The starting design was a 124-residue nanobody directed at a bacterial protein annotated as large polyvalent protein associated domain-containing protein. The target sequence may represent a single domain of it.

Target: MSEQKCRKVYVPVNLDVDAEGNIRPRLIRWIDGRVYEIDRLKHKCRAASTKVGGCGIRYTVMIGGHESFLYNEDEKWFVEAKEQCL

Starting design: EVQLVESGGGLVQPGGSLRLSCAASGFTFRYYAMGWFRQAPGQEREFVALIGASDGSTDYSDSAKGRFTISRDNAKNTVYLQMNSLKPEDTGVYFCAAENEPLHGPSEDEVDYWGQGTQVTVSS

Predicted starting complex, target first:
Amino acid sequence: MSEQKCRKVYVPVNLDVDAEGNIRPRLIRWIDGRVYEIDRLKHKCRAASTKVGGCGIRYTVMIGGHESFLYNEDEKWFVEAKEQCL
Amino acid sequence: EVQLVESGGGLVQPGGSLRLSCAASGFTFRYYAMGWFRQAPGQEREFVALIGASDGSTDYSDSAKGRFTISRDNAKNTVYLQMNSLKPEDTGVYFCAAENEPLHGPSEDEVDYWGQGTQVTVSS
Repeated sequence: MSEQKCRKVYVPVNLDVDAEGNIRPRLIRWIDGRVYEIDRLKHKCRAASTKVGGCGIRYTVMIGGHESFLYNEDEKWFVEAKEQCL
Repeated sequence: EVQLVESGGGLVQPGGSLRLSCAASGFTFRYYAMGWFRQAPGQEREFVALIGASDGSTDYSDSAKGRFTISRDNAKNTVYLQMNSLKPEDTGVYFCAAENEPLHGPSEDEVDYWGQGTQVTVSS
């Protein structure tokens, strides 16, 4: 298979924030309006995206059986998206 | 936990038809593009067809165009491959594949899940 190109795509997100300020991402809304529910937060850390650039707090999440990265870059949220889907 | 189970393979004469099915479980089917790949003995696995998660757009290999039709039924978590005008060179093991759409993950692999395969033999 050919290499798959990625793009940085900022997306609307739905978050739960508790009284201590802990963020739990709940879903993202894709550019075509589809909603992707986040099943589980596995890990978070400060990181850069080597695939698409940018840095911030990286949330490693499970979305419908797929592990994905969701980045909080200075209060803007982005994902690494497959170019063919844009 | 994730399963892709192919069925519908078999032995068929040249010019015949087969319909393959792939029943999926253990993941959110509507988030995934679904596809078919095939592998003949001693050959690399090759792309046959793909159907998108969002608008149901399809893509076919040159050898499949005009003869094969991919479709999906999200209510049944099932993807199909209708194969018409079969030729001996279509012989091989056909694998169902699932690719998350639109998100790229930490892995460099394009396909997230593979089925176990179903044998298709086109012989007189």

All structures and binding changes were computed from a model, not measured. Residues are numbered sequentially along each chain, not by an antibody scheme.

The nanobody sat on the target mainly through two loops. In CDR1, Thr28, Tyr31 and Tyr32 gathered around the target's Gly64. In CDR3, Pro102 lay against the target's Trp30, Tyr36 and Cys85, Leu103 met its Ile28 and Val79, and His104 paired backbone to backbone with its Glu80. Each candidate carried one substitution in the binder and was compared with the baseline, the best design up to that point.

## Leu103Phe

The affinity of the Leu103Phe candidate was estimated to be far higher than that of the starting design. Leucine had touched the target's Ile28 and Val79. Phenylalanine kept both and also reached Trp30, Tyr36 and Ile63. The larger ring probably filled this hydrophobic patch more completely, outweighing a net loss of hydrogen bonds along CDR3. This candidate became the baseline.

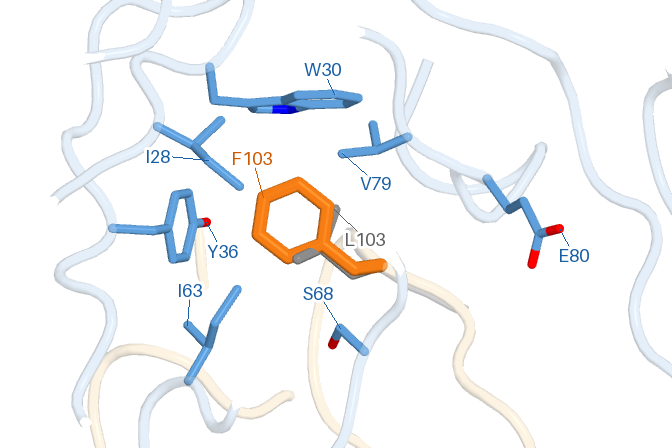
Leu103Phe, with the old side chain gray, the new one orange, and target residues including Ile28, Trp30, Tyr36, Ile63 and Val79 blue. Throughout, dashed lines are the polar contacts of just the one model drawn; the text goes by what most predictions agree on, which may be fewer bonds.

## His104Pro

With His104Pro in CDR3, the nanobody was predicted to bind about equally well. Proline, which has no amide hydrogen, lost the backbone hydrogen bond to the target's Glu80 but stayed against Cys6 and Glu80. A new salt bridge from the binder's Glu101 to the target's Arg34 may have helped compensate. Histidine was retained.

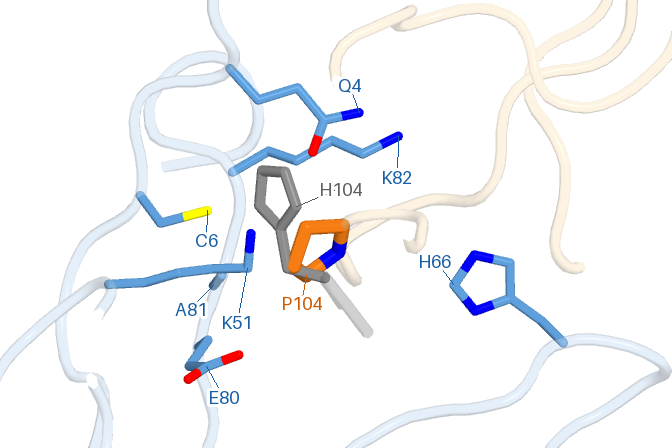
His104Pro beside the target's Cys6, Lys51, Glu80 and Lys82.

## Glu101Ser

Glu101Ser, also in CDR3, was computed to be strongly detrimental. Glutamate had rested against the target's Cys85, whereas serine made a backbone hydrogen bond to Lys82. The whole pose shifted, separating the binder's Thr28 from the target's Gly64 and its Tyr31 from the target's Tyr36. The cost may therefore have been paid largely in CDR1.

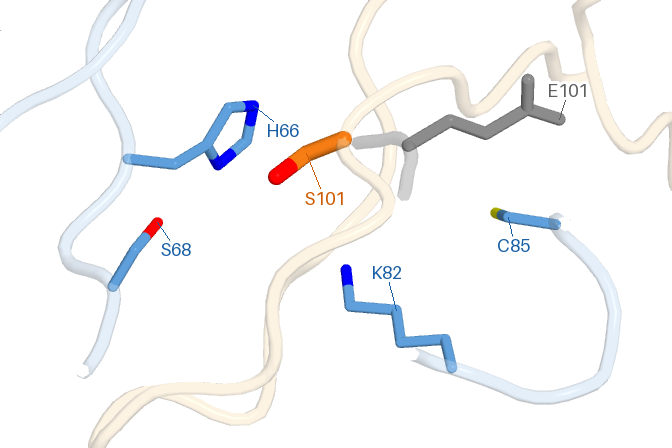
Glu101Ser near the target's Lys82 and Cys85.

## Glu99Gln

The modeled complex suggested that Glu99Gln greatly loosened binding. This CDR3 glutamate had formed a salt bridge with the target's Lys82 and hydrogen bonds with Gln4 and Gln84, while glutamine only grazed Lys82. Because the two side chains are nearly the same size, the missing charge was the likely cause.

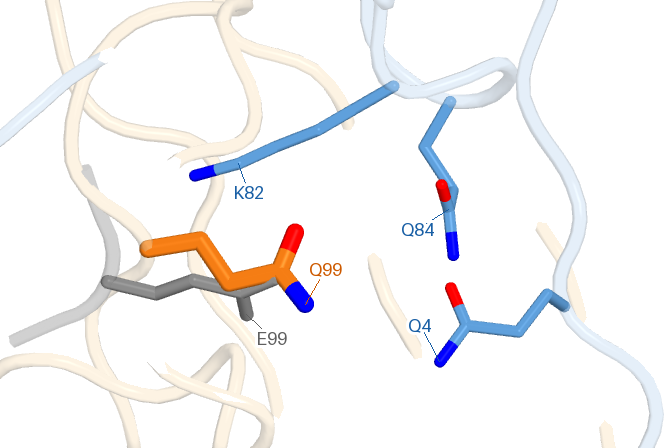
Glu99Gln with the target's Gln4, Lys82 and Gln84.

## Pro102Tyr

Estimated affinity for Pro102Tyr fell far below the baseline. Tyrosine preserved proline's contacts with the target's Trp30, Tyr36, Cys85 and Lys82 and added a hydrogen bond to Asp32, although the neighboring Phe103 lost the target's Ile28. The contacts alone hardly explained so large a penalty. Proline's rigid ring may have been holding the loop in shape.

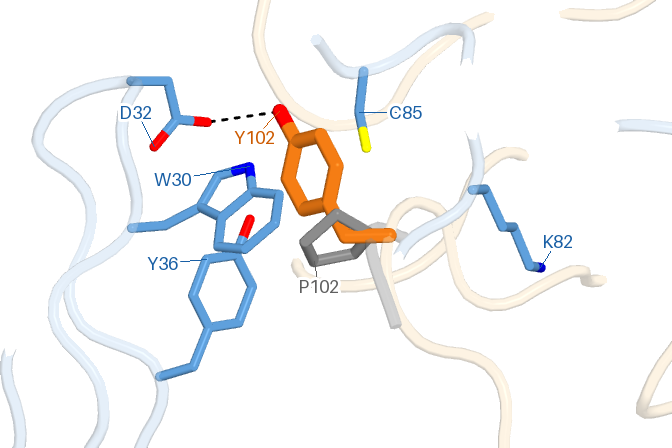
Pro102Tyr among the target's Trp30, Asp32, Tyr36 and Cys85.

## Glu99Asp

With Glu99Asp, the nanobody was expected to bind much worse. Glutamate had engaged the target's Gln4, Lys82 and Gln84, but the aspartate candidate could not be placed reliably. Aspartate keeps the charge on a shorter side chain, so together with the glutamine result this suggested a need for both charge and reach.

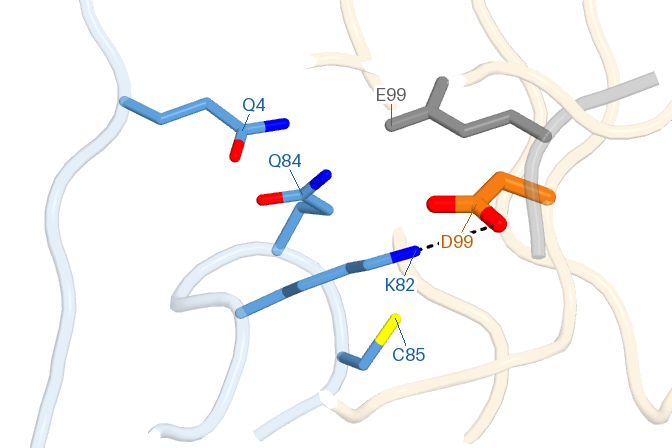
Glu99Asp near the target's Gln4, Lys82 and Gln84.

## Phe103Ile

The computed verdict on Phe103Ile was unfavorable. Of the hydrophobic target residues that phenylalanine had touched, isoleucine retained only Val79, and the binder's Tyr32 lost its hydrogen bond to the target's His66 backbone. A compact, branched side chain apparently could not span the patch.

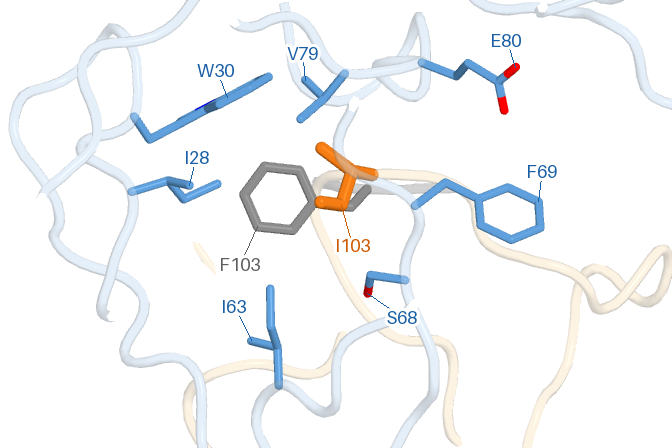
Phe103Ile with the target's Ile28, Trp30, Ile63 and Val79.

## Glu101Arg

Modeling indicated that Glu101Arg weakened binding severely. Glutamate had lain against the target's Cys85, and with arginine no dependable arrangement emerged. Since a small neutral residue and a long positive one had both fared badly, glutamate's charge or shape seemed to matter more than its modest contact implied.

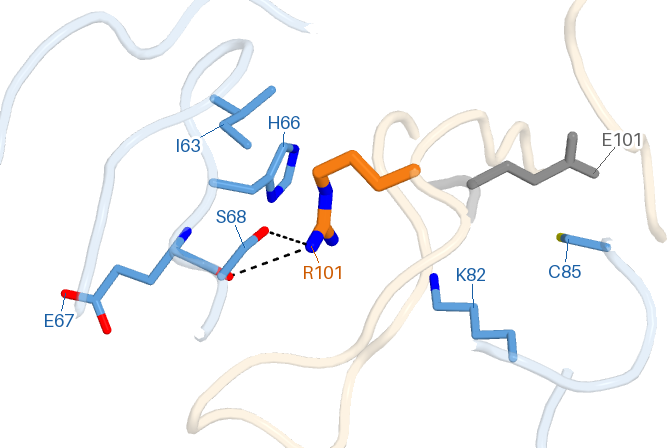
Glu101Arg near the target's His66, Glu67, Lys82 and Cys85.

## Asp112Glu

The Asp112Glu candidate had a much lower predicted affinity than the baseline. Aspartate, late in CDR3, had lain against the target's His66 and hydrogen-bonded to it, whereas glutamate scarcely met it. The binder's His104 gained contacts, but its Thr28 lost hold of the target's Gly64. The extra methylene probably made a poor fit beside the histidine.

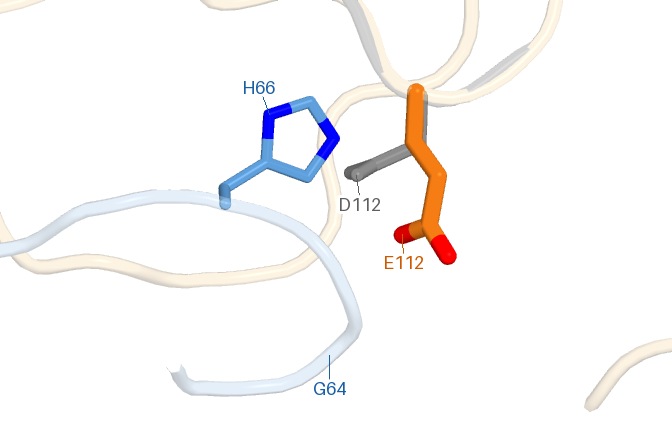
Asp112Glu by the target's Gly64 and His66, with the old binder laid onto the new pose.

## Tyr32Ser

A nanobody carrying Tyr32Ser was predicted to bind worse. Tyrosine had reached from CDR1 to hydrogen-bond with the target's backbone at Gly64 and His66. Serine, presumably too short, made no lasting contact, and the salt bridge between the binder's Glu99 and the target's Lys82 also disappeared.

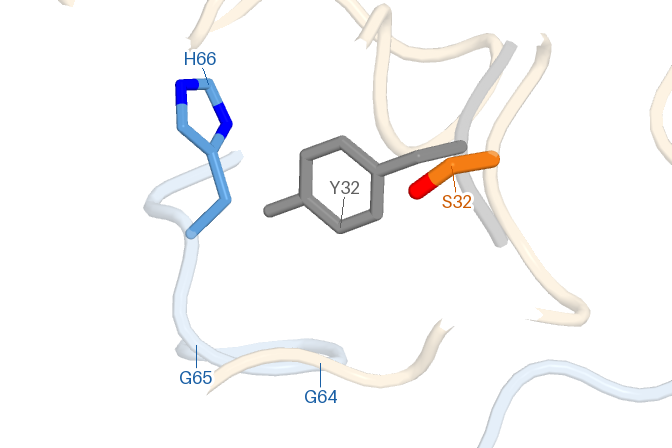
Tyr32Ser opposite the target's Gly64, Gly65 and His66.

## Gly52Arg

Gly52Arg, in CDR2, was computed to be beneficial. Neither glycine nor arginine touched the target persistently, so the contacts did not explain the gain. Reduced loop flexibility or longer-range electrostatics were possible causes. The substitution joined Phe103 in the baseline.

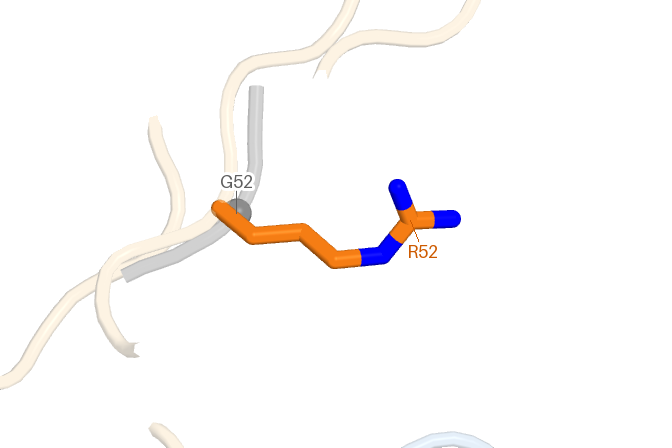
Gly52Arg, with no target residue close enough to be drawn.

## Asp112Asn

The modeled complex suggested that Asp112Asn tightened binding. In the baseline containing Arg52, aspartate only brushed the target's His66, whereas asparagine settled against it with a hydrogen bond. The binder's Tyr32 and Asn100 lost their hydrogen bonds to His66, but its Asn100, Phe103 and His104 gained interactions with the target's Lys82, Ser68 and Phe69, respectively. A neutral amide of aspartate's length apparently suited the site, and Asn112 was carried forward.

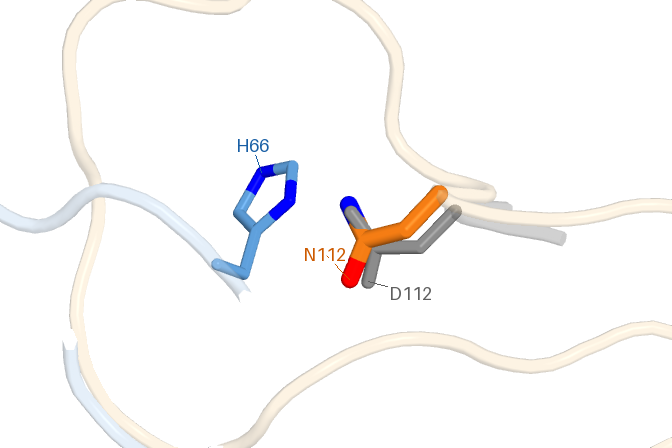
Asp112Asn beside the target's His66.

## Phe103Arg

Affinity with Phe103Arg was estimated to be far below that of the new baseline. Phenylalanine had contacted the target's Ile28, Trp30, Tyr36, Ile63, Ser68 and Val79, while the arginine candidate had no trustworthy placement. Burying a charge in such nonpolar surroundings was probably too costly.

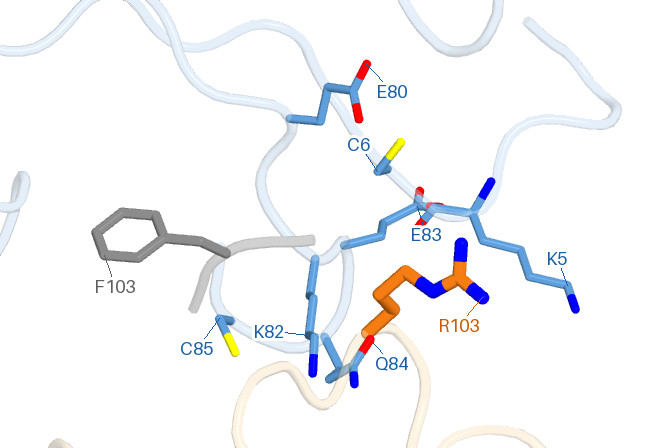
Phe103Arg laid onto the earlier design's pose, near the target's Cys6, Glu80, Lys82 and Glu83.

## Phe103Leu

With Phe103Leu, binding was predicted to be much worse. Leucine had occupied this position in the starting design, yet here the phenylalanine's broad contact gave way to an uncertain pose. The reversal indicated that Arg52 and Asn112 could not make up for the aromatic ring.

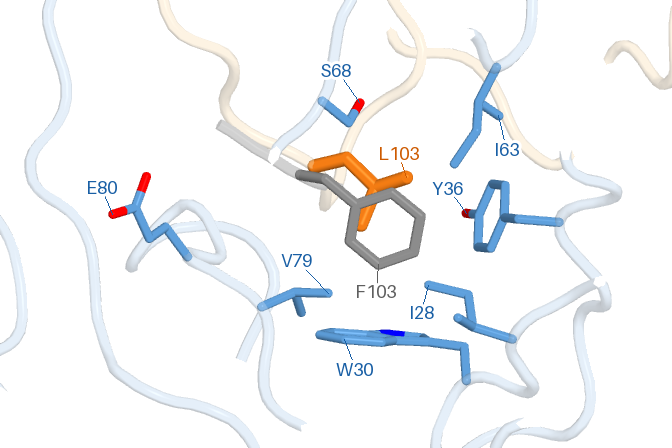
Phe103Leu among the target's Ile28, Trp30, Tyr36, Ile63 and Val79.

## Asn100Leu

The calculation judged Asn100Leu, in CDR3, detrimental. Leucine kept the backbone hydrogen bond to the target's Lys82 but lost asparagine's side-chain bond to that residue and its contact with His66. New contacts elsewhere in the loop did not offset this, which suggested that the polar amide was useful here.

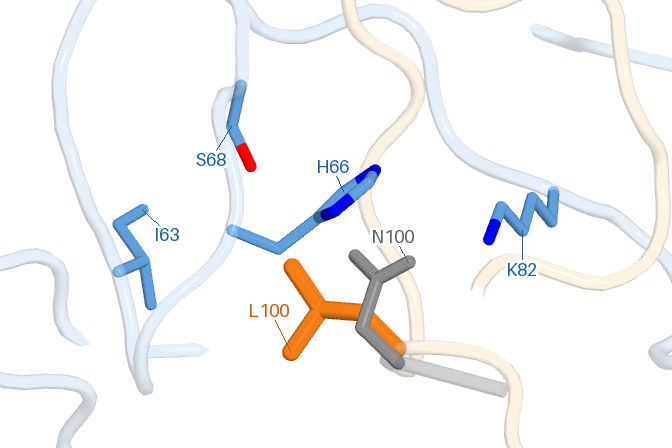
Asn100Leu with the target's His66, Ser68 and Lys82.

## Pro102Ala

In the model, Pro102Ala loosened binding sharply. Alanine still touched the target's Tyr36 and paired with the Lys82 backbone, but no longer reached Trp30 or Cys85. The binder's Arg30 and Ala53 also lost backbone hydrogen bonds to the target's Arg34. With larger and smaller replacements both penalized, proline's particular shape and stiffness appeared important.

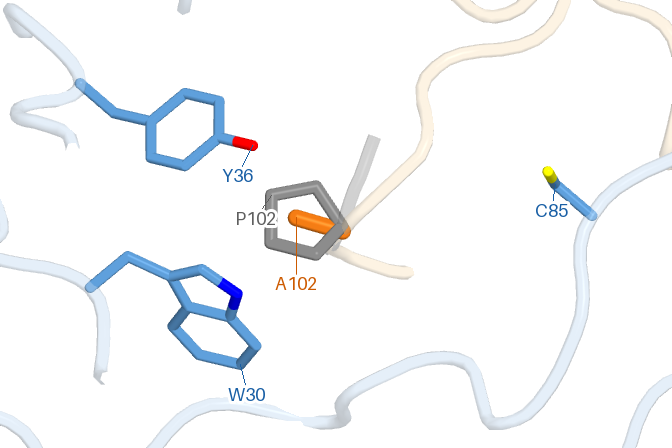
Pro102Ala beside the target's Trp30, Tyr36 and Cys85.

## Glu108Ser

The estimated affinity of Glu108Ser was close to that of the baseline. This CDR3 glutamate had formed a salt bridge with Lys51 in a target loop, and serine found no regular partner. The ion pair may have returned little more than it cost in lost hydration. The baseline kept glutamate.

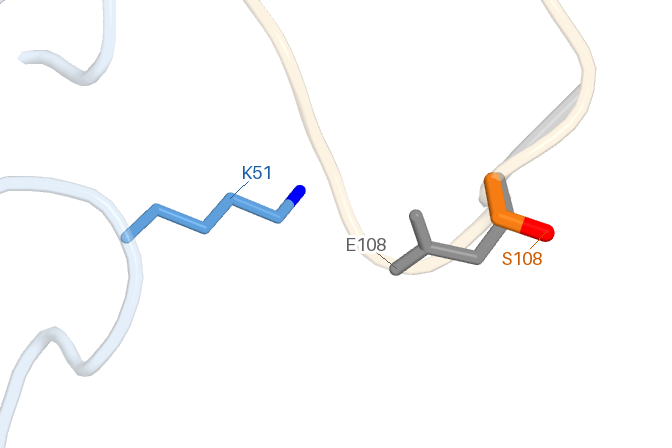
Glu108Ser near the target's Lys51.

## Tyr31Asp

With Tyr31Asp in CDR1, the nanobody was expected to bind far worse. Tyrosine had covered the target's Tyr36, Ile63 and Gly64 and hydrogen-bonded to the Glu37 backbone. The aspartate candidate could not be positioned with confidence. A short, charged side chain was probably a poor match for this largely nonpolar surface.

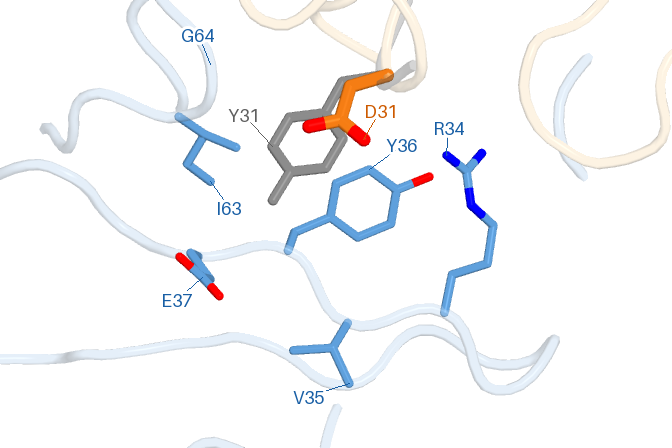
Tyr31Asp laid onto the earlier design's pose, with the target's Tyr36, Glu37, Ile63 and Gly64.

## Phe103Gln

Phe103Gln was computed to be highly detrimental. The ring that had spanned the target's hydrophobic patch was gone, and no reliable complex was obtained. Glutamine is uncharged, so the result suggested that losing the broad nonpolar surface was damaging even without arginine's charge.

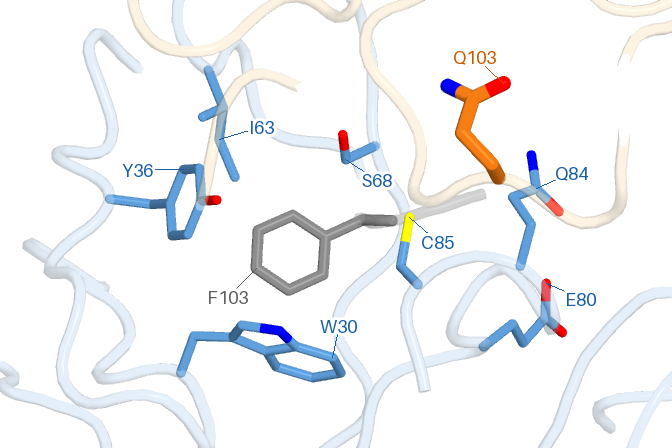
Phe103Gln laid onto the earlier design's pose, near the target's Trp30, Tyr36, Ile63 and Ser68.

## The final design and the target's preferences

The best design of the series combined Leu103Phe, Gly52Arg and Asp112Asn. It was predicted to bind far better than the starting design, and its interface was modeled with confidence.

Final design: EVQLVESGGGLVQPGGSLRLSCAASGFTFRYYAMGWFRQAPGQEREFVALIRASDGSTDYSDSAKGRFTISRDNAKNTVYLQMNSLKPEDTGVYFCAAENEPFHGPSEDEVNYWGQGTQVTVSS

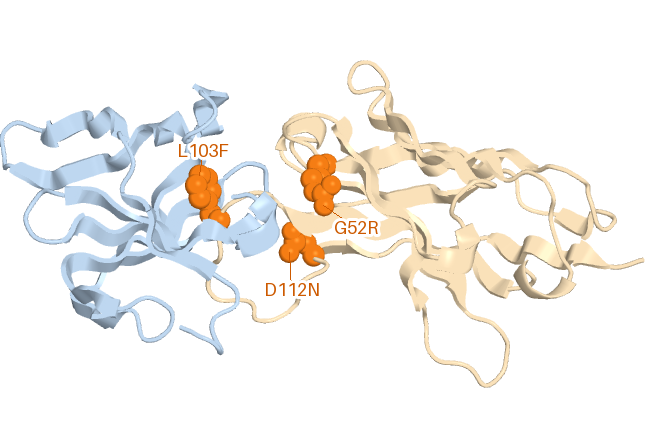
The whole final complex, with the target pale blue, the binder pale orange and the side chains that differ from the start as orange spheres.

The predictions favored a binder whose CDR3 set an aromatic ring at position 103 against the target's Ile28, Trp30, Tyr36, Ile63 and Val79, with proline beside it at 102. Around this core they preferred glutamate at 99 to reach the target's Lys82, glutamate at 101, and asparagines at 100 and 112 against the target's His66. In CDR1, they favored tyrosines at 31 and 32 around the target's Gly64. Arginine at binder position 52 helped without a steady contact, while positions 104 and 108 each tolerated the one replacement tried.

The predictions disfavored aliphatic, polar or charged residues at 103, short side chains in place of the CDR1 tyrosines, a longer acid at 112 and a nonpolar residue at 100. They also penalized every replacement tried for Glu99, Glu101 and Pro102, including changes at 99 that altered only charge or length.